A nanobody against a bacterial phasin domain

We start with a nanobody whose three CDR loops rest against the helices of a bacterial phasin domain-containing protein. All structures and outcomes here are computational predictions, so each verdict rests on a computed interface rather than a measured affinity.

The target: MYTEFFKTFSDQTEKNFEPYIKFNKLVTKNVEVLTELQLNAIRTYSDLGLAQMKAASEIKDVTSLTSFNSQQLGVLNKLSQQMMDDSKKLQNIAKEFKDDVEKLASENLKTVTPA

The starting nanobody: QVQLQESGGGLVQAGGSLRLSCAASGNSSNIYLMGWYRQAPGKERELVASIRALGRTDYADSVKGRFTISRDNAKNTVYLQMNSLKPEDTAVYYCAAMDFYYYSSDPGNPGAYAYWGQGTQVTVSS

Folding the sequences together gives this model.
């Protein structure tokens, strides 16, 4: 008698928490993807910055200064492109997260009618 | 551009083992996930296993406990250790990679993979 009651209560409680567990898993996956993107970006921007510092440290005459200055438009274009690429990656990651949350919310509406 | 090169396929008797390798070359810094797909004659391509850059893995139910995917980040290489092979594992195995531009939360979505290898034949005789 008590065993059957506790089992019924436990089963209902697990069904009520399942959507929150699934949501936490989606958030964790999204944080994992964002962490990997952030590590990629840190490496890329650090490499660009170190290359600029090395180029600047090699300026020793008018010829090398002129060469350094003439490369700056190319550096700005590369930085701009990298920032655009990172924005596109973030937009896609955000879209996938939004789609996953909407799918989870839709599944829960079929199971539990909201008040 | 990323190029994927598979190796390690071949003929093996049922119950045997093979180890597939997939080396990524080129601009691989944007690779989020690498995986193995297989396609048997007359069947659709299906996910076998996948591994994310931070090490999280996913497996098809049909291969759980028999196949192991691993990744060597220093070599940009992914391995598929296939144990206890069965005749139904006979297929062309493809290495695939998903990048952040085409990121999908579903590693089983072949349309989300930007890069594919040429495939390597695995034949399991009875």
């Amino acid at each position: 008698m008590y065993t059957e009651f506790f089992k019924t209560f436990s089963d209902q409680t697990e069904k009520n928490f399942e959507p929150y567990i699934k949501f936490n898993k989606l958030v964790t996956k999204n944080v994992e993807v964002l962490t990997e993107l952030q590590l990629n970006a840190i490496r890329t921007y650090s490499d660009l910055g170190l290359a600029q510092m090395k180029a600047a440290s090699e300026i020793k005459d008018v010829t090398s200064l002129t060469s350094f200055n003439s490369q700056q438009l190319g550096v700005l274009n590369k930085l701009s492109q990298q920032m655009m690429d990172d924005s596109k990656k973030l937009q896609n990651i955000a879209k996938e997260f939004k789609d996953d949350v909407e799918k989870l919310a839709s599944e829960n509406l079929k199971t539990v009618t909201p008040a | 551009q990323v190029q994927l090169q598979e190796s390690g396929g071949g003929l093996v008797q049922a119950g045997g083992s093979l180890r597939l390798s997939c080396a990524a070359s080129g601009n691989s810094s944007n690779i989020y996930l690498m995986g193995w797909y297989r396609q048997a004659p007359g069947k659709e391509r299906e996910l076998v296993a996948s591994i994310r850059a931070l090490g999280r893995t996913d497996y098809a139910d049909s291969v759980k406990g028999r196949f192991t995917i691993s990744r060597d980040n220093a070599k940009n290489t992914v391995y598929l250790q296939m144990n206890s092979l069965k005749p139904e594992d006979t297929a062309v195995y493809y290495c695939a990679a998903m990048d952040f531009y085409y990121y999908s939360s579903d590693p089983g979505n072949p349309g989300a993979y930007a890069y594919w290898g040429q495939g390597t034949q695995v034949t399991v005789s009875s």

Residues are numbered sequentially along each chain, without an antibody numbering scheme. In CDR1, Ser29 makes a backbone hydrogen bond to the target's Asn40, Asn30 hydrogen-bonds to its Lys89, and Tyr32 lies on its Val33 and Glu36. In CDR2, Leu54 meets the same Glu36, and Arg56 forms a salt bridge with target Glu32. CDR3 sets Phe100, Tyr101 and Tyr103 against the helices, while its Ser105 reaches the target's Lys29 and Asp100. Each step mutates the nanobody and is compared with the working design, the best so far.

1. We begin with Ser29Thr and Phe100Ser, which the calculation strongly disfavors. Ser29 bonds to target Asn40 through the backbone, and Phe100 covers the target's Val33, Glu36, Leu37 and Lys89. The variant cannot be placed reliably, so its contacts are unknown. A small polar serine would leave a largely nonpolar patch uncovered, which is the likelier cause, though the two mutations are not separated.

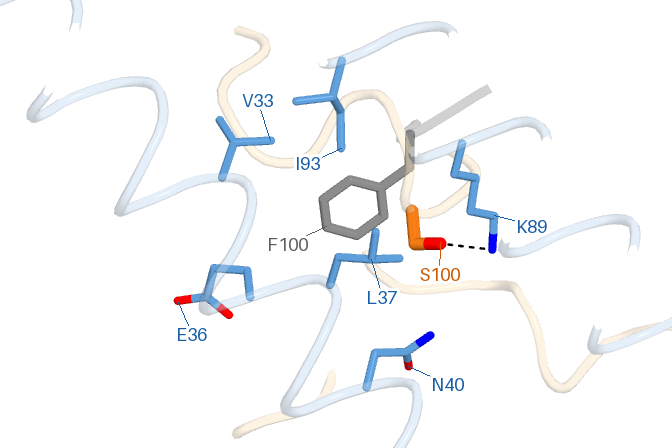
Phe100Ser near target Val33, Leu37 and Lys89, with the old side chain gray, the new one orange and target residues blue. Only one of the repeated predictions is pictured each time, with dashes for its possible hydrogen bonds; some don't hold up in repeat predictions, and the text doesn't count them.

2. Next come Tyr32Val and Tyr101Phe, and the pair is disfavored. In the working design, Tyr32 rests on target Val33 and Glu36, and Tyr101 hydrogen-bonds to target Asp85. Valine has less reach, and phenylalanine lacks the hydroxyl. With no dependable model of this complex, we cannot say which change matters.

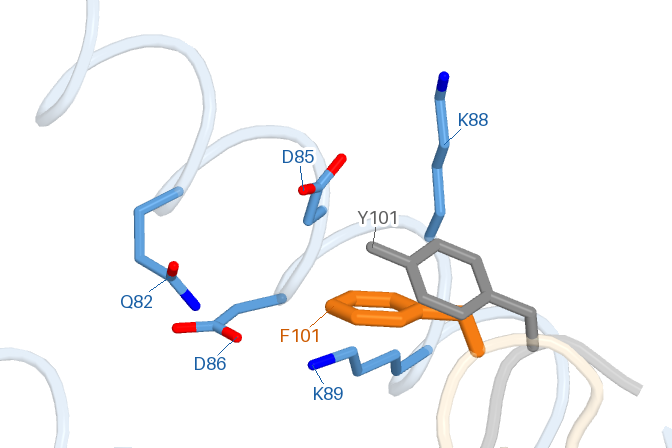
Tyr101Phe laid onto the earlier pose, near target Asp85, Lys88 and Lys89.

3. Ala53Gln with Ser104Arg is also disfavored by the calculation. The original residues only graze the target, Ala53 at Glu36 and Ser104 at Glu96. Both replacements are longer and could in principle engage those acids, but the variant's position is uncertain and the contacts offer no explanation.

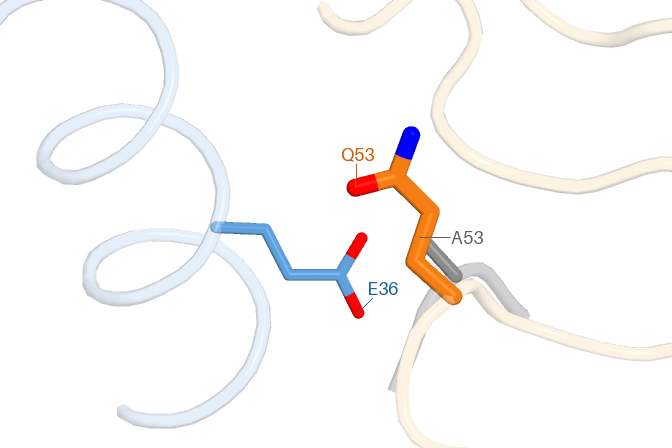
Ala53Gln laid onto the earlier pose, beside target Glu36.

4. Now take Asn30Ala and Phe100Tyr. The calculation disfavors them, and no clear binding mode emerges. Alanine cannot make the side-chain hydrogen bond that Asn30 offers target Lys89. Tyrosine keeps the ring at position 100 but brings a hydroxyl toward target Val33 and Leu37, where it may lack room or a partner. Either could be costly.

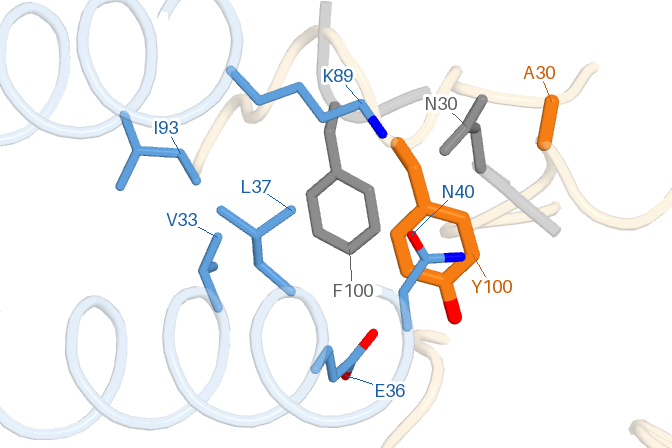
Phe100Tyr and Asn30Ala laid onto the earlier pose, near target Val33, Leu37 and Lys89.

5. Ala53Gly and Phe100His come out disfavored, again without a trustworthy pose. Ala53 has little contact to lose, although glycine may loosen its loop. Histidine is smaller and more polar than Phe100, and plausibly suits the target's Val33 and Leu37 less well. The starting sequence remains our working design.

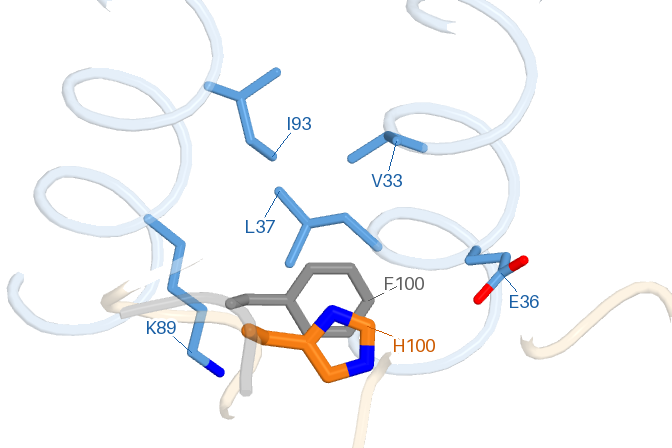
Phe100His laid onto the earlier pose, near target Val33, Glu36 and Leu37.

6. With Arg52Thr and Ser104Arg, the calculation favors the variant. Arg52 only brushes the target's Glu32 and Glu36, whereas Thr52 packs against Glu36 and hydrogen-bonds to it. A short polar side chain seems to fit here better than a long one of complementary charge. Arg104 now lies against target Glu96, and neighboring Ser105 gains a hydrogen bond to that acid. Both mutations enter the working design, and they share the credit.

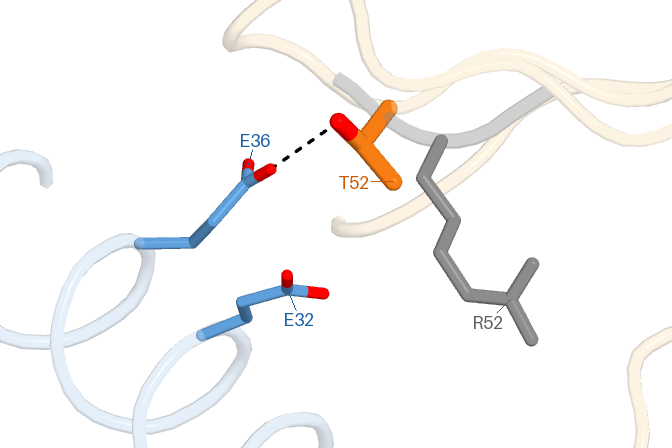
Arg52Thr beside target Glu32 and Glu36.

7. Arg56Gln together with Ser105Asp is heavily disfavored. In the working design, Arg56 forms salt bridges with target Glu32 and Glu36, and Ser105 hydrogen-bonds to target Glu96 and Asp100. The variant has no credible placement, but the chemistry suggests a reason: glutamine removes a positive charge from one acidic patch, and aspartate puts a negative charge into another.

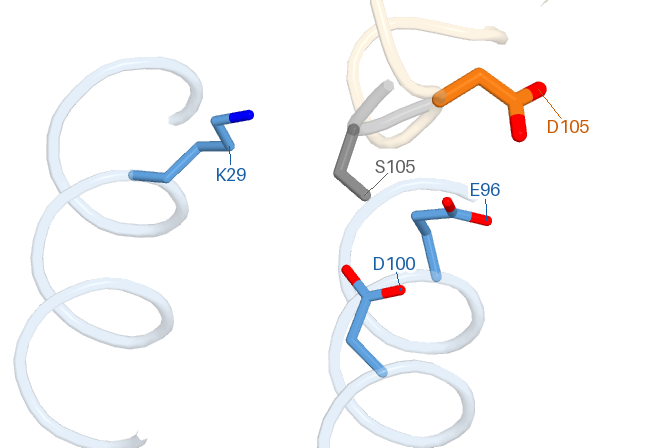
Ser105Asp laid onto the earlier pose, among target Lys29, Glu96 and Asp100.

8. The following pair, Asn30Asp and Tyr101Phe, is favored by the calculation. At position 30, the hydrogen bond to target Lys89 becomes a salt bridge, with almost no change in side-chain shape. Phe101 gives up the hydrogen bond to target Asp85 but still packs on Asp85, Lys88 and Lys89. The new charge pair may drive the gain, and the tyrosine hydroxyl appears dispensable in this setting. We carry both forward.

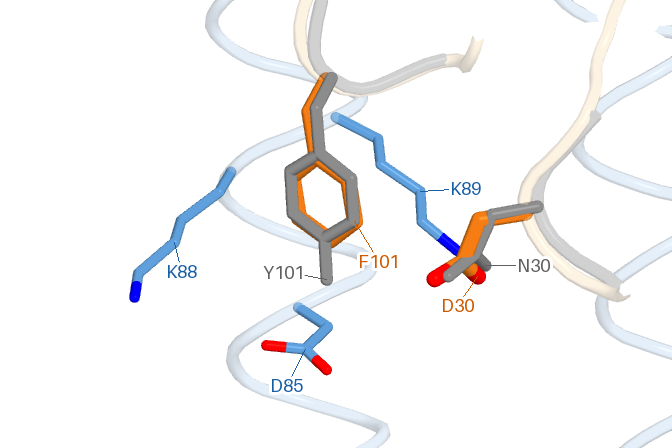
Tyr101Phe and Asn30Asp with target Asp85, Lys88 and Lys89.

9. For Tyr32Val and Ala53Gln, the calculation is essentially indifferent. Val32 keeps contact with target Val33 but no longer reaches Glu36, while Gln53 adds packing on Glu36 to the existing backbone hydrogen bond. Other contacts shift too: Leu54 trades target Leu39 for Thr35, Asp30 and Thr52 lose some packing, and Arg56 approaches the like charge of target Lys29. Gains and losses may cancel, and we keep the working design as it is.

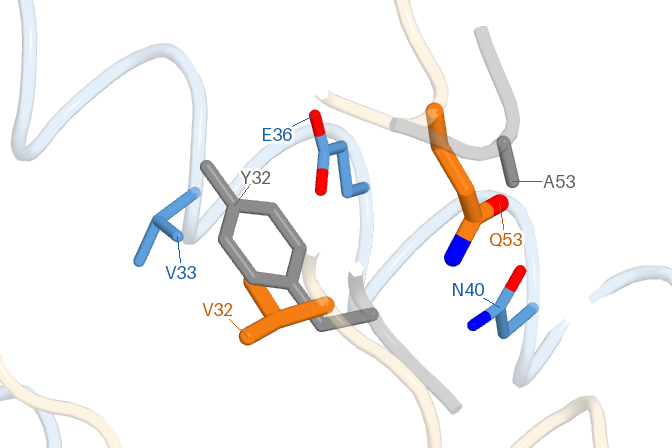
Tyr32Val and Ala53Gln near target Val33, Glu36 and Asn40.

10. Thr52Arg and Arg104Ser restore two starting residues, and the result is strongly disfavored. The change removes Thr52, which hydrogen-bonds to target Glu36, and Arg104, which by now hydrogen-bonds to target Asn92 as well as touching Glu96. The model no longer settles on a convincing complex. So the pair from step 6 still matters with Asp30 and Phe101 present, though we cannot divide its contribution.

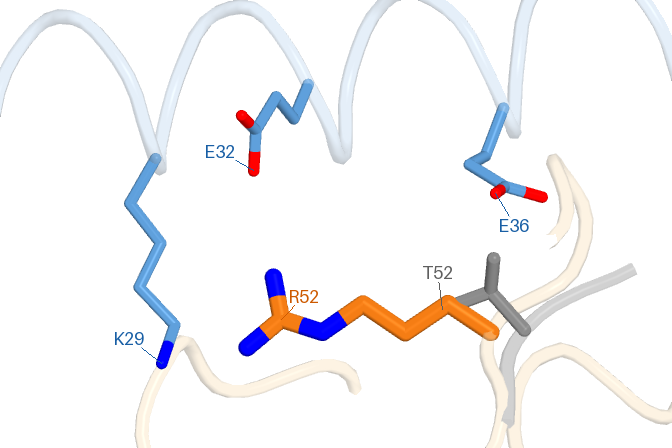
Thr52Arg laid onto the earlier pose, near target Lys29, Glu32 and Glu36.

11. The combination of Ala53Val and Phe101Leu is disfavored. Val53 retains the backbone hydrogen bond to target Glu36 and adds packing there. Leu101 stays on the target's Lys88 and Lys89 but loses Asp85. A flat ring probably spans this surface better than a branched side chain, although the valine may contribute to the decline.

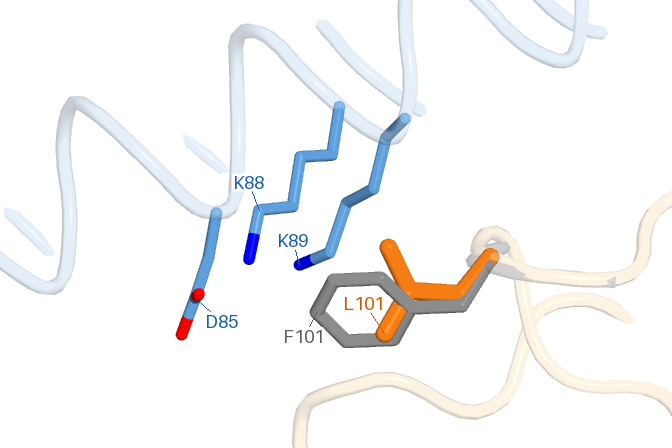
Phe101Leu against target Asp85, Lys88 and Lys89.

12. Then we have Leu54Arg and Phe100Thr, disfavored by a wide margin. Leu54 packs on target Glu36 and Leu39, and Phe100 touches target Val33, Glu36, Leu37, Asn40 and Lys89. No reliable pose is found for the variant. Arginine might suit the acid but is a poor partner for a leucine, and threonine is probably too small to replace the ring.

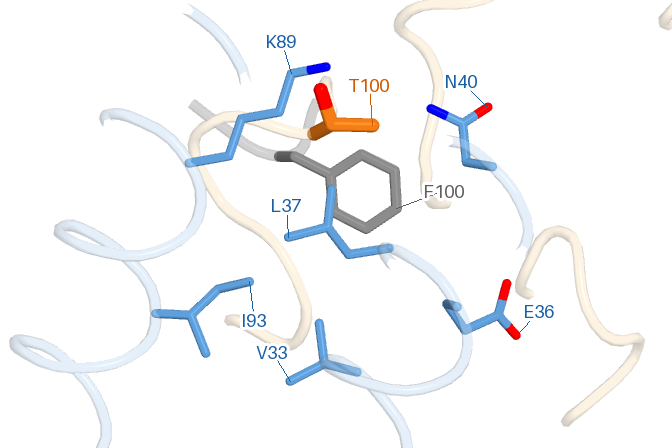
Phe100Thr laid onto the earlier pose, near target Val33, Leu37, Lys89 and Ile93.

13. The calculation sharply disfavors Leu54Gly with Tyr103Phe. Gly54 preserves the backbone hydrogen bond to target Glu36 but loses the packing on Glu36 and Leu39. Phe103 keeps the tyrosine's contacts with target Val33, Ile93 and Glu96, and adds Lys29. Elsewhere, backbone hydrogen bonds disappear between Ala53 and target Glu36 and between Ser105 and target Lys29. The missing leucine and a more flexible CDR2 are the natural suspects, but the lost hydroxyl may also count.

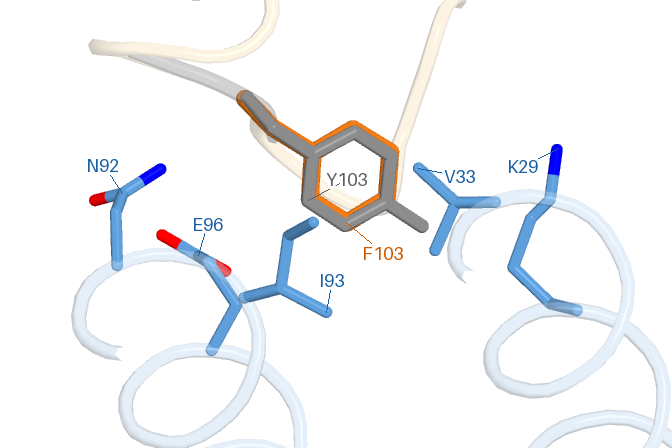
Tyr103Phe among target Lys29, Val33, Asn92, Ile93 and Glu96.

14. Ser29Ala and Phe101Ala are disfavored as a pair. Both positions keep their backbone hydrogen bonds, to target Asn40 and Asn92 respectively, as these need no particular side chain. What vanishes is the packing of Phe101 on the target's Asp85, Lys88 and Lys89. As in step 11, the evidence points toward the value of that ring.

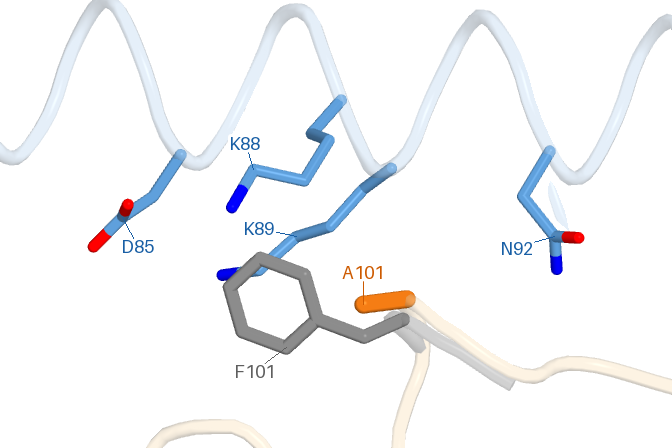
Phe101Ala near target Asp85, Lys88, Lys89 and Asn92.

15. Here Ala53Gln is paired with Tyr102Thr, and the calculation favors the change. Gln53 makes the same backbone hydrogen bond to target Glu36 as the alanine, and position 102 hardly meets target Asn92 before or after. The contacts do not explain the gain. Since Gln53 also appears in a disfavored pair and a neutral one, its effect may depend on its surroundings. Both mutations join the working design.

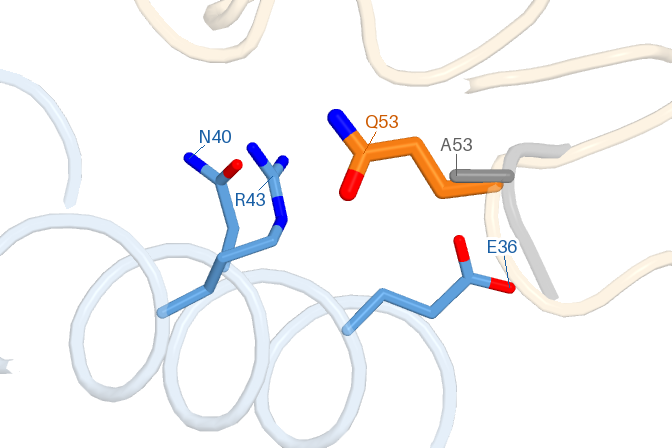
Ala53Gln near target Glu36, Asn40 and Arg43.

16. Phe101Leu combined with Ser105Arg is strongly disfavored. Leu101 again loses contact with target Asp85. Arg105 gains a salt bridge to target Asp100, but gives up the serine's hydrogen bonds to Glu96 and the backbone bond to Lys29. Arg104 also loses its hydrogen bond to target Asn92. The salt bridge apparently cannot repay these losses, perhaps because the bulky arginine disturbs a closely fitted loop.

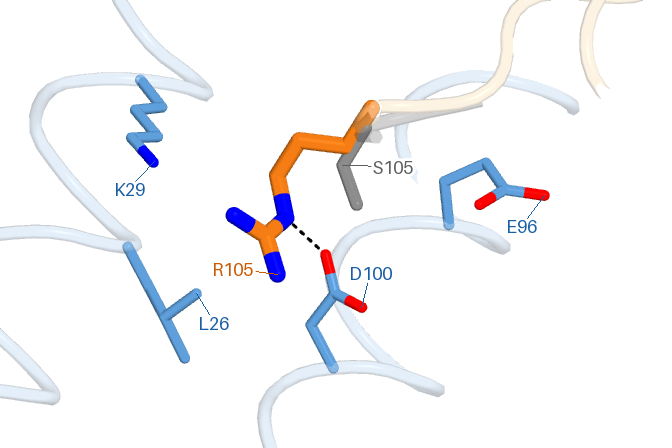
Ser105Arg among target Leu26, Lys29, Glu96 and Asp100.

The best design overall is the one from step 15, carrying Asn30Asp, Arg52Thr, Ala53Gln, Tyr101Phe, Tyr102Thr and Ser104Arg. The calculation strongly favors it over the start and models its interface with confidence.

Its sequence: QVQLQESGGGLVQAGGSLRLSCAASGNSSDIYLMGWYRQAPGKERELVASITQLGRTDYADSVKGRFTISRDNAKNTVYLQMNSLKPEDTAVYYCAAMDFFTYRSDPGNPGAYAYWGQGTQVTVSS

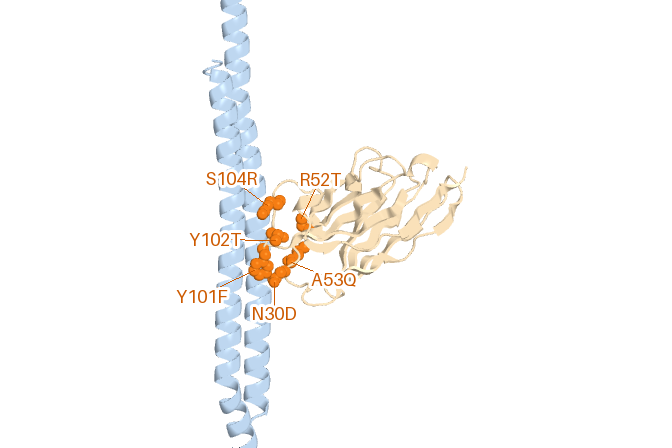
The final complex, with the target pale blue, the nanobody pale orange and the side chains that differ from the start as orange spheres.

So what does this target want? Remembering that mutations always come in pairs here, the predictions favor an aromatic core in CDR3. Phe100 covers the target's Val33 and Leu37, Phe101 spans its Asp85, Lys88 and Lys89, and Tyr103 lies on its Val33, Ile93 and Glu96. The backbone of that stretch hydrogen-bonds to target Asn92.

Around the core, they favor side chains matched in both charge and size. That means an acidic Asp30 opposite target Lys89, a short polar Thr52 and a basic Arg56 at target Glu36, and a nonpolar Leu54 on target Leu39. Near target Glu96 and Asp100, it means Arg104 followed by a small, hydrogen-bonding Ser105. Gln53 and Thr102 are favored together, for no evident reason.

The predictions argue against replacing Phe100 or Leu54, removing the ring at 101, or putting either charge at 105. They also caution against judging a mutation by one new contact, since a salt bridge can accompany a loss when the surrounding hydrogen bonds and packing give way.